# An antibody Fv against a nucleotidyltransferase family protein

The surface this antibody covers joins an acidic patch, several exposed nonpolar side chains, one face of a helix and a loop bearing histidine and lysine. It belongs to a nucleotidyltransferase family protein from an unclassified Oleiphilus, and the sequence may represent just one domain. All structures and binding effects described here are computed predictions, not measurements.

Target: MPVRPTFKGQPFGLSPDYVQVIAGIVYAVPSVEKAVIFGSRVKGNFHKGSDVDIALYGDLDYSTVSHIQYQLNEETKIPLFFDVVAYSLLENDALKEHIDRVGQLVPGQNS

Starting Fv: VH: QVQLKESGPGILQPSQTLSLTCSFSGFSLKEESGYSSWIRQPSGKGLEWLAHIDWDDDKAYNPSLKSRLKISKDTSNNQVFLKITSVDTADTATYYCVQEQGRYWGQGTSVTVSS VL: DIVLTQSPGSLAVSLGQRATISCRASESLLGLINNKLHWYQQKPGQPPKLLIYRASNLRSGIPDRFSGSGSRTDFTLTINPVEADDVATYYCQQQFKIPRTFGAGTKLEIK

In silico complex, binder last:
Amino acid sequence: MPVRPTFKGQPFGLSPDYVQVIAGIVYAVPSVEKAVIFGSRVKGNFHKGSDVDIALYGDLDYSTVSHIQYQLNEETKIPLFFDVVAYSLLENDALKEHIDRVGQLVPGQNS
Amino acid sequence: QVQLKESGPGILQPSQTLSLTCSFSGFSLKEESGYSSWIRQPSGKGLEWLAHIDWDDDKAYNPSLKSRLKISKDTSNNQVFLKITSVDTADTATYYCVQEQGRYWGQGTSVTVSS
Amino acid sequence: DIVLTQSPGSLAVSLGQRATISCRASESLLGLINNKLHWYQQKPGQPPKLLIYRASNLRSGIPDRFSGSGSRTDFTLTINPVEADDVATYYCQQQFKIPRTFGAGTKLEIK
């Protein structure tokens, strides 16, 4: 069973308030079926200031993904940079495999 | 509203230790998850990154200044500190406190090392 | 250390025209999904101001006549159209490796 990386009991090294804000933004978009965090924050080798890498699943286009990324980076008080991709739009097989292997679900308000 | 303010001695003599303080408002270091950084700029010249620290004391330093740098923080008072030992005239610059990897900058504090 | 070479060192551009500033990195700045390259504007007596993060993302509050492009080692900041308020020095910065490094800057003037 993979152990979700935590720091001081916080999943992804993020406060519960930040996780709720992230969930509220990504799951407010009806075409987002689920969102996962990947990259260093799920591998346990991150810093508190590390980027938050998010993959979105669903029937998404580039403009929707770009808008979600803008909201996370510019319209919250979260002091981190967010990188947001749509899984279905990725052409890099190595990146898809990484997300499949390590992606950890952002808890949904409807999950 | 995030605001940062640097304070320092203004003028030093060579061989002294430069001590800088960055004070934060608009957030708490206990709740902040980004990096606090120090960057300097000699008058009319480019920018040089010196060090960063995060809330869990993960630190990094510019190796070009070797062991002369020490970064630390006081989360109870929302402050970050930088010390530079054995200063010389090449350390004359404006020193900036920077938050969230460039999103927020202080006004800078001018430091002159005069012979 | 990653060296960032900016060109030109200075340029003079007429109001309403396009300014193009280049930043070339000594090694690739491409991380997992984006390039760790930022652009700053600095006016005399002021701290730098973040314009563009991750090569092409416009910071909130920055006019859309600023744009960034490029990947890996070659990056461009474009200002179109140039306005009088754009007189400043522009710096690129990499956040791919420690130490973080800056380009030497490009001074933009109105002719």

HC and LC mark the antibody's heavy and light chains, each numbered sequentially rather than by an antibody scheme. Every candidate is compared with the parent sequence, the best design up to that point.

## The acidic patch and the heavy-chain loops

Q: What happens with HC E32W/D54W and LC K36Y?

A: The result is a large predicted loss. In the parent, HC E32 rests on target P79, HC D54 grazes the target's H47 loop, and LC K36 forms salt bridges with target D51 and D83. Tyrosine cannot supply that charge, and the tryptophans add bulk. Any of these could matter, and the candidate has no reliable pose to distinguish them.

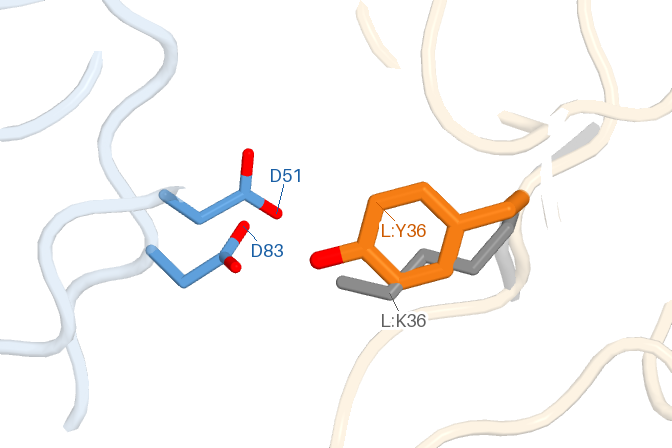
LC K36Y, overlaid on the parent's pose near target D51 and D83, with the old side chain gray, the new one orange and target residues blue. These views use one predicted model apiece and draw its polar contacts as dashes; a bond that most other predictions lack is treated as absent in the text.

Q: How does HC D56L, in CDR-H2, fare?

A: It is predicted to diminish binding. The aspartate has no steady contact with the target, yet with leucine the complex cannot be placed confidently. The contacts leave this unexplained.

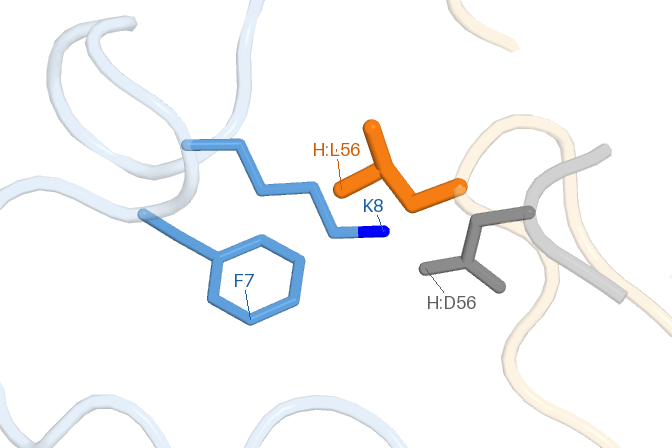
HC D56L with target F7 and K8.

Q: What about HC S33A/D58N?

A: This is a much poorer predicted binder, with an uncertain pose. HC S33 only brushes the target, while HC D58 hydrogen-bonds to and lies against target H47. Asparagine keeps roughly the same shape without the charge, which might weaken that pairing, but neither edit is tested alone.

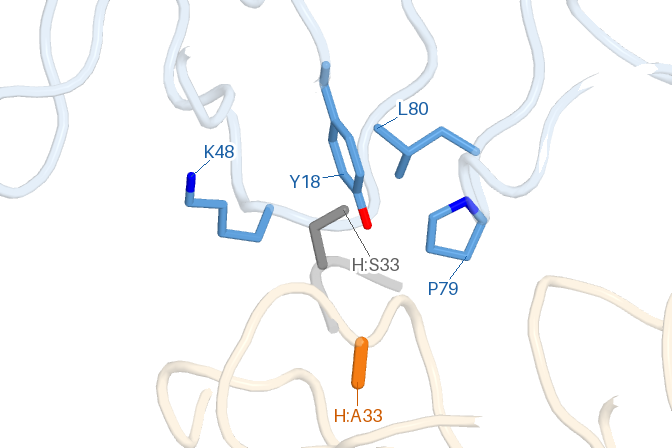
HC S33A with target Y18, K48, P79 and L80.

Q: What follows from HC R103K with LC I33E?

A: The pair is predicted to impair binding severely, leaving no dependable pose. HC R103 hydrogen-bonds to the backbone of target N73 and L80 and to the N73 side chain, and lies against F81. Lysine lacks its broad, flat array of donors. LC I33 sits on target F38, D83 and V85, where glutamate would meet nonpolar groups and a like charge. Both are plausible causes.

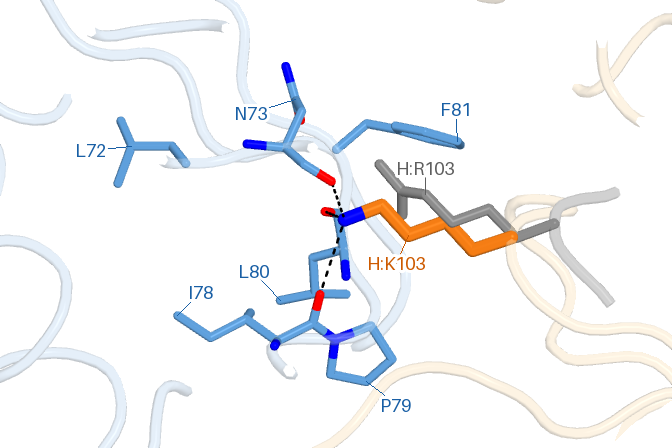
HC R103K with target L72, N73, I78, P79, L80 and F81.

## Around the target's H47 loop

Q: What does HC Y35D do in CDR-H1?

A: Predicted binding is essentially unchanged, and the parent stays. The tyrosine leans on target H47 and G49, whereas aspartate makes no lasting contact, and HC D58 also stops packing against H47. The ring apparently contributes little.

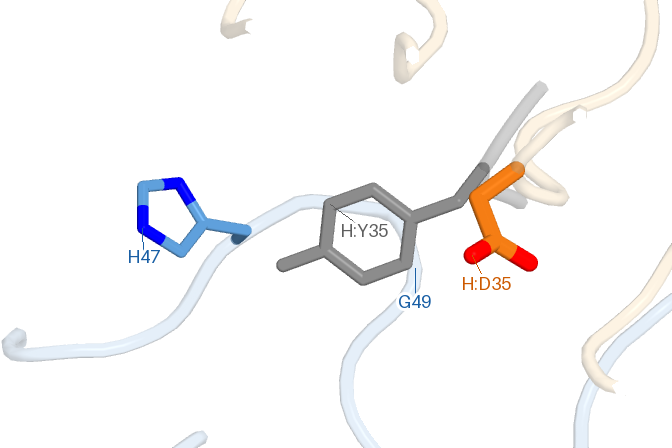
HC Y35D with target H47 and G49.

Q: How does HC Q101H with LC N34K/N57T compare?

A: It brings a large predicted loss. In the parent, HC Q101 hydrogen-bonds to the target G49 backbone and touches F81, LC N34 bonds to target D83, and LC N57 to target Q69. Each edit replaces an amide with a group of different shape and reach. With no trustworthy pose, the loss cannot be assigned to any one of them.

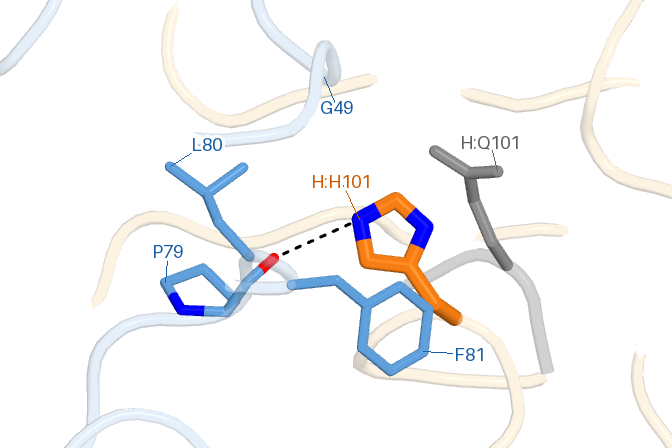
HC Q101H with target G49, P79, L80 and F81.

Q: And HC D58E by itself?

A: It is a poorer predicted binder, and its placement is uncertain. Glutamate keeps the charge of the aspartate that bonds to target H47 but extends it by a carbon. Charge alone therefore seems insufficient, and reach probably matters too.

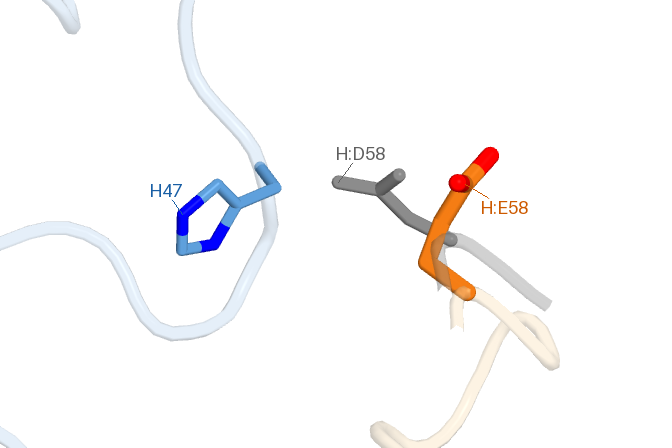
HC D58E with target H47.

## The target's helix and strands

Q: What is the effect of LC S60I, in CDR-L2?

A: It is predicted to boost binding and joins the parent sequence. Serine hydrogen-bonds to target Y70 and touches both Y70 and E74. Isoleucine gives up that bond but still lies against both residues, and its backbone now bonds to E74. LC R59 also settles against target E74, and HC E32 against target L14. A larger nonpolar side chain may cover this helix face better than a hydroxyl does.

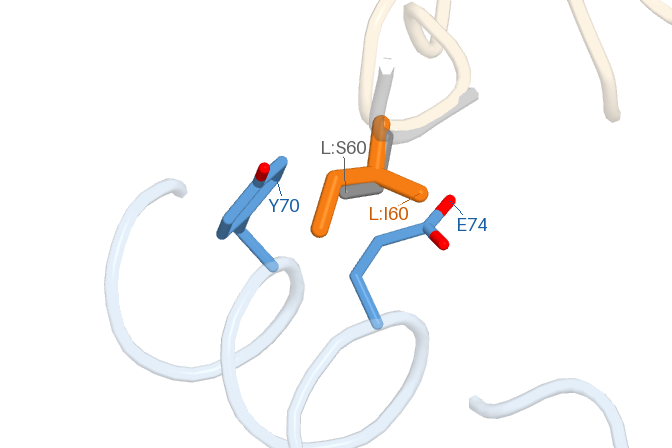
LC S60I with target Y70 and E74.

Q: Where does LC I33R, in CDR-L1, lead?

A: It leads to a predicted loss. Isoleucine contacts target F38, D53, D83 and V85. Arginine keeps D83 and V85, reaches L95 and forms a salt bridge with D83, but leaves F38 and D53. Meanwhile LC K36 loses its own bridge to D83, and LC N34 stops packing there while gaining a bond to target D51. The new ion pair seems merely to replace an old one, at the cost of nonpolar contact.

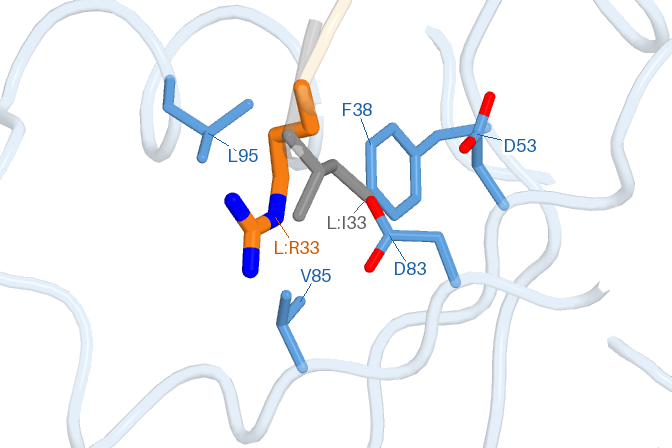
LC I33R with target F38, D53, D83, V85 and L95.

Q: What comes of HC S33G/G34V with LC Y53I?

A: This is a better predicted binder, and all three edits are carried forward. Both HC positions only skim target P79, before and after. At framework position LC 53, isoleucine keeps tyrosine's contacts with target N73 and F81 but drops those with E74, including a hydrogen bond.

Elsewhere, HC D56 gains a salt bridge with target K48, LC I33 reaches target V84, and LC N34 replaces LC N57 in bonding to target Q69. HC R103 loses its bond to the target N73 side chain, and LC L32 leaves target L95. The gain may reflect a general reseating, and no single edit can be credited.

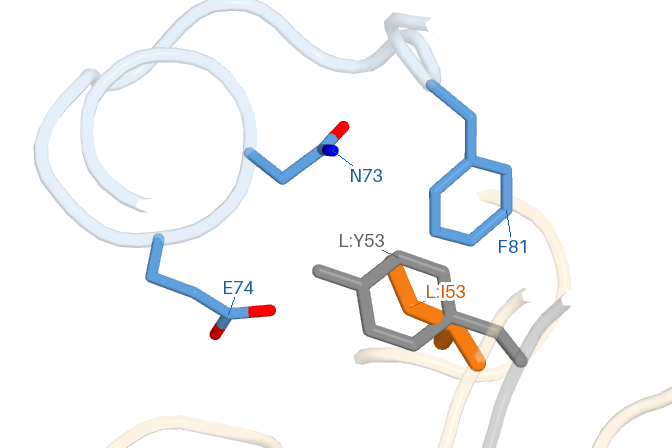
LC Y53I with target N73, E74 and F81.

## The rim and the CDR3 loops

Q: How does HC E32G/D58E fare?

A: It is predicted to diminish binding sharply, with no well-defined pose. In this parent, HC E32 rests on target S15 and bonds through its backbone to target Y18, while HC D58 pairs with target K48. Glycine removes a side chain and may loosen the loop. HC D58E was already unfavorable in an earlier parent, so the share due to glycine is unknown.

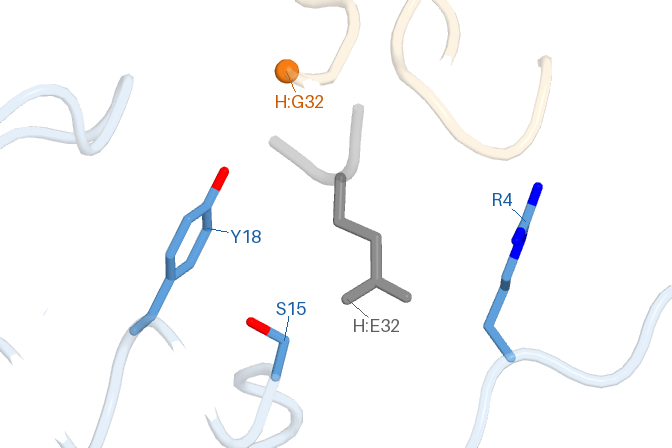
HC E32G, overlaid on the parent's pose, with target R4, S15 and Y18.

Q: What about LC R100Y, in CDR-L3?

A: The predicted loss is large. Neither residue touches the target steadily, although LC H38 loses its contact with target F81. The arginine may support neighboring loops, but the contacts do not establish a cause.

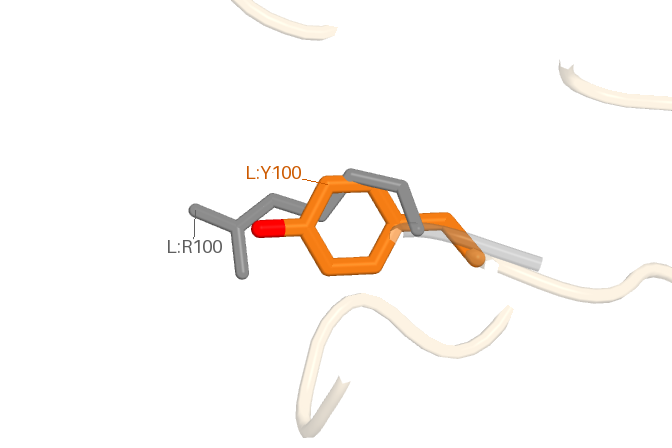
LC R100Y, with no target residue near enough to draw.

Q: What happens with HC W55F and LC I60S?

A: Together they are predicted to impair binding greatly. Phenylalanine still lies against target K48, though with a smaller ring than tryptophan. Serine regains its bond to target Y70 but loses the backbone bond to E74. LC I33 also leaves target V84, and LC N34 releases target Q69. Undoing the earlier isoleucine gain probably contributes, while the effect of HC W55F is not isolated.

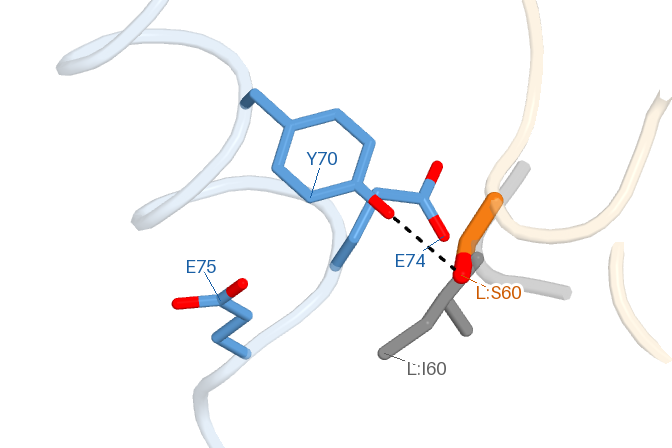
LC I60S with target Y70, E74 and E75.

Q: What does HC Y35R/E100N do?

A: It gives a predicted gain, and both edits enter the parent sequence. Arginine only grazes target G49, where tyrosine packed, and asparagine rests on target P79 as glutamate did. HC E32 gains a hydrogen bond to target S15 and HC D58 one to target H47, while the bridge from HC D56 to target K48 disappears. Both edits make the binder more positive, which might suit the target's acidic patch, but the benefit could be indirect and belong to either.

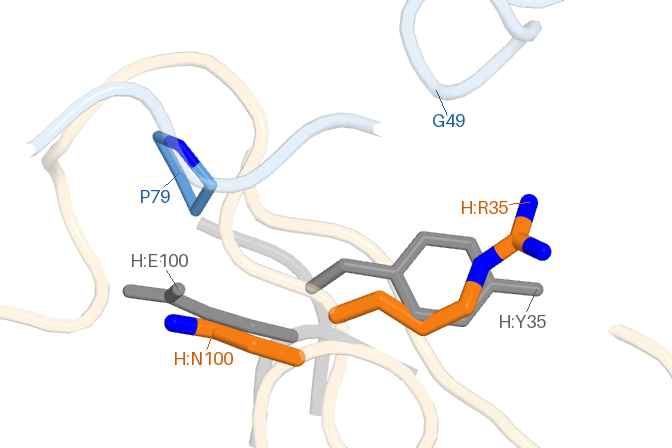
HC Y35R/E100N with target G49 and P79.

Q: And LC Q95L, in CDR-L3?

A: Predicted binding stays about level, so the edit is not kept. Glutamine scarcely reaches target F81 and leucine makes no consistent contact, suggesting that little is at stake here.

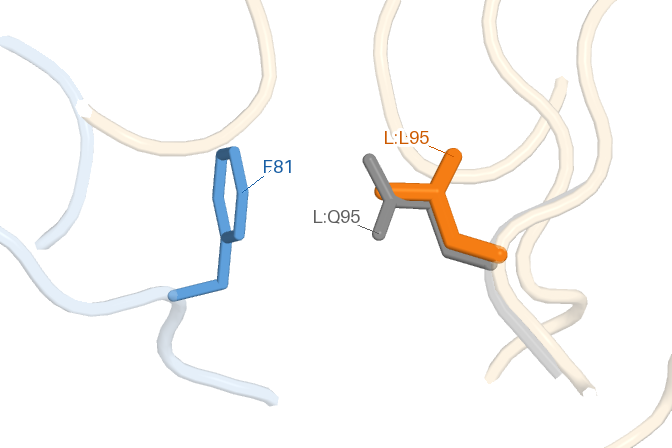
LC Q95L with target F81.

## What this surface wants from a binder

The best design carries HC S33G/G34V/Y35R/E100N and LC Y53I/S60I. It is a much better predicted binder than the starting Fv, with a confidently modelled interface.

Final Fv: VH: QVQLKESGPGILQPSQTLSLTCSFSGFSLKEEGVRSSWIRQPSGKGLEWLAHIDWDDDKAYNPSLKSRLKISKDTSNNQVFLKITSVDTADTATYYCVQNQGRYWGQGTSVTVSS VL: DIVLTQSPGSLAVSLGQRATISCRASESLLGLINNKLHWYQQKPGQPPKLLIIRASNLRIGIPDRFSGSGSRTDFTLTINPVEADDVATYYCQQQFKIPRTFGAGTKLEIK

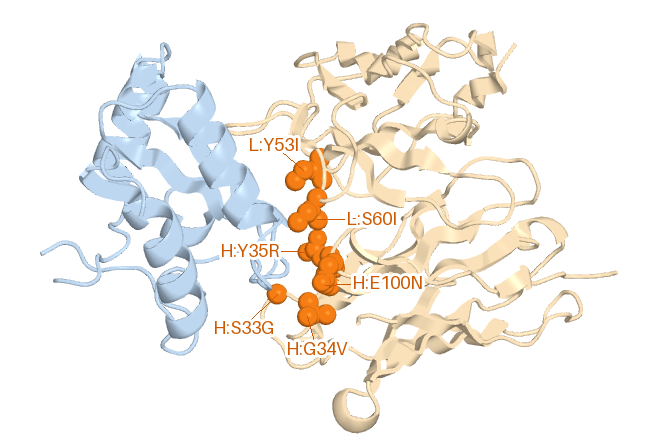
The whole final complex, with the target pale blue, the binder pale orange and side chains that differ from the start as orange spheres.

The predictions favor positive and polar groups at the target's acidic patch: LC R54 pairs with D51 and D83, LC K36 with D51, and LC N34 bonds to D83. Beside it, they favor nonpolar cover, with LC L32 and I33 on target F38, and LC I33 extending to V84 and V85. Along the target helix, LC I60 covers Y70, LC R59 pairs with E74, and HC R103 bonds to the N73 backbone. Target F81 is enclosed by HC Q101 and R103 and LC H38, I53 and R54.

At the rim, the favored design keeps a short acid at HC 58 for target H47, tryptophan at HC 55 against target K48, and HC E32 bonding to target S15 and Y18. Many of these preferences rest on modelled contacts or grouped edits. The clearest things to avoid, each a predicted loss alone, are lengthening HC D58 to glutamate, putting arginine at LC 33, and the edits HC D56L and LC R100Y, both at positions that had no steady target contact when tested.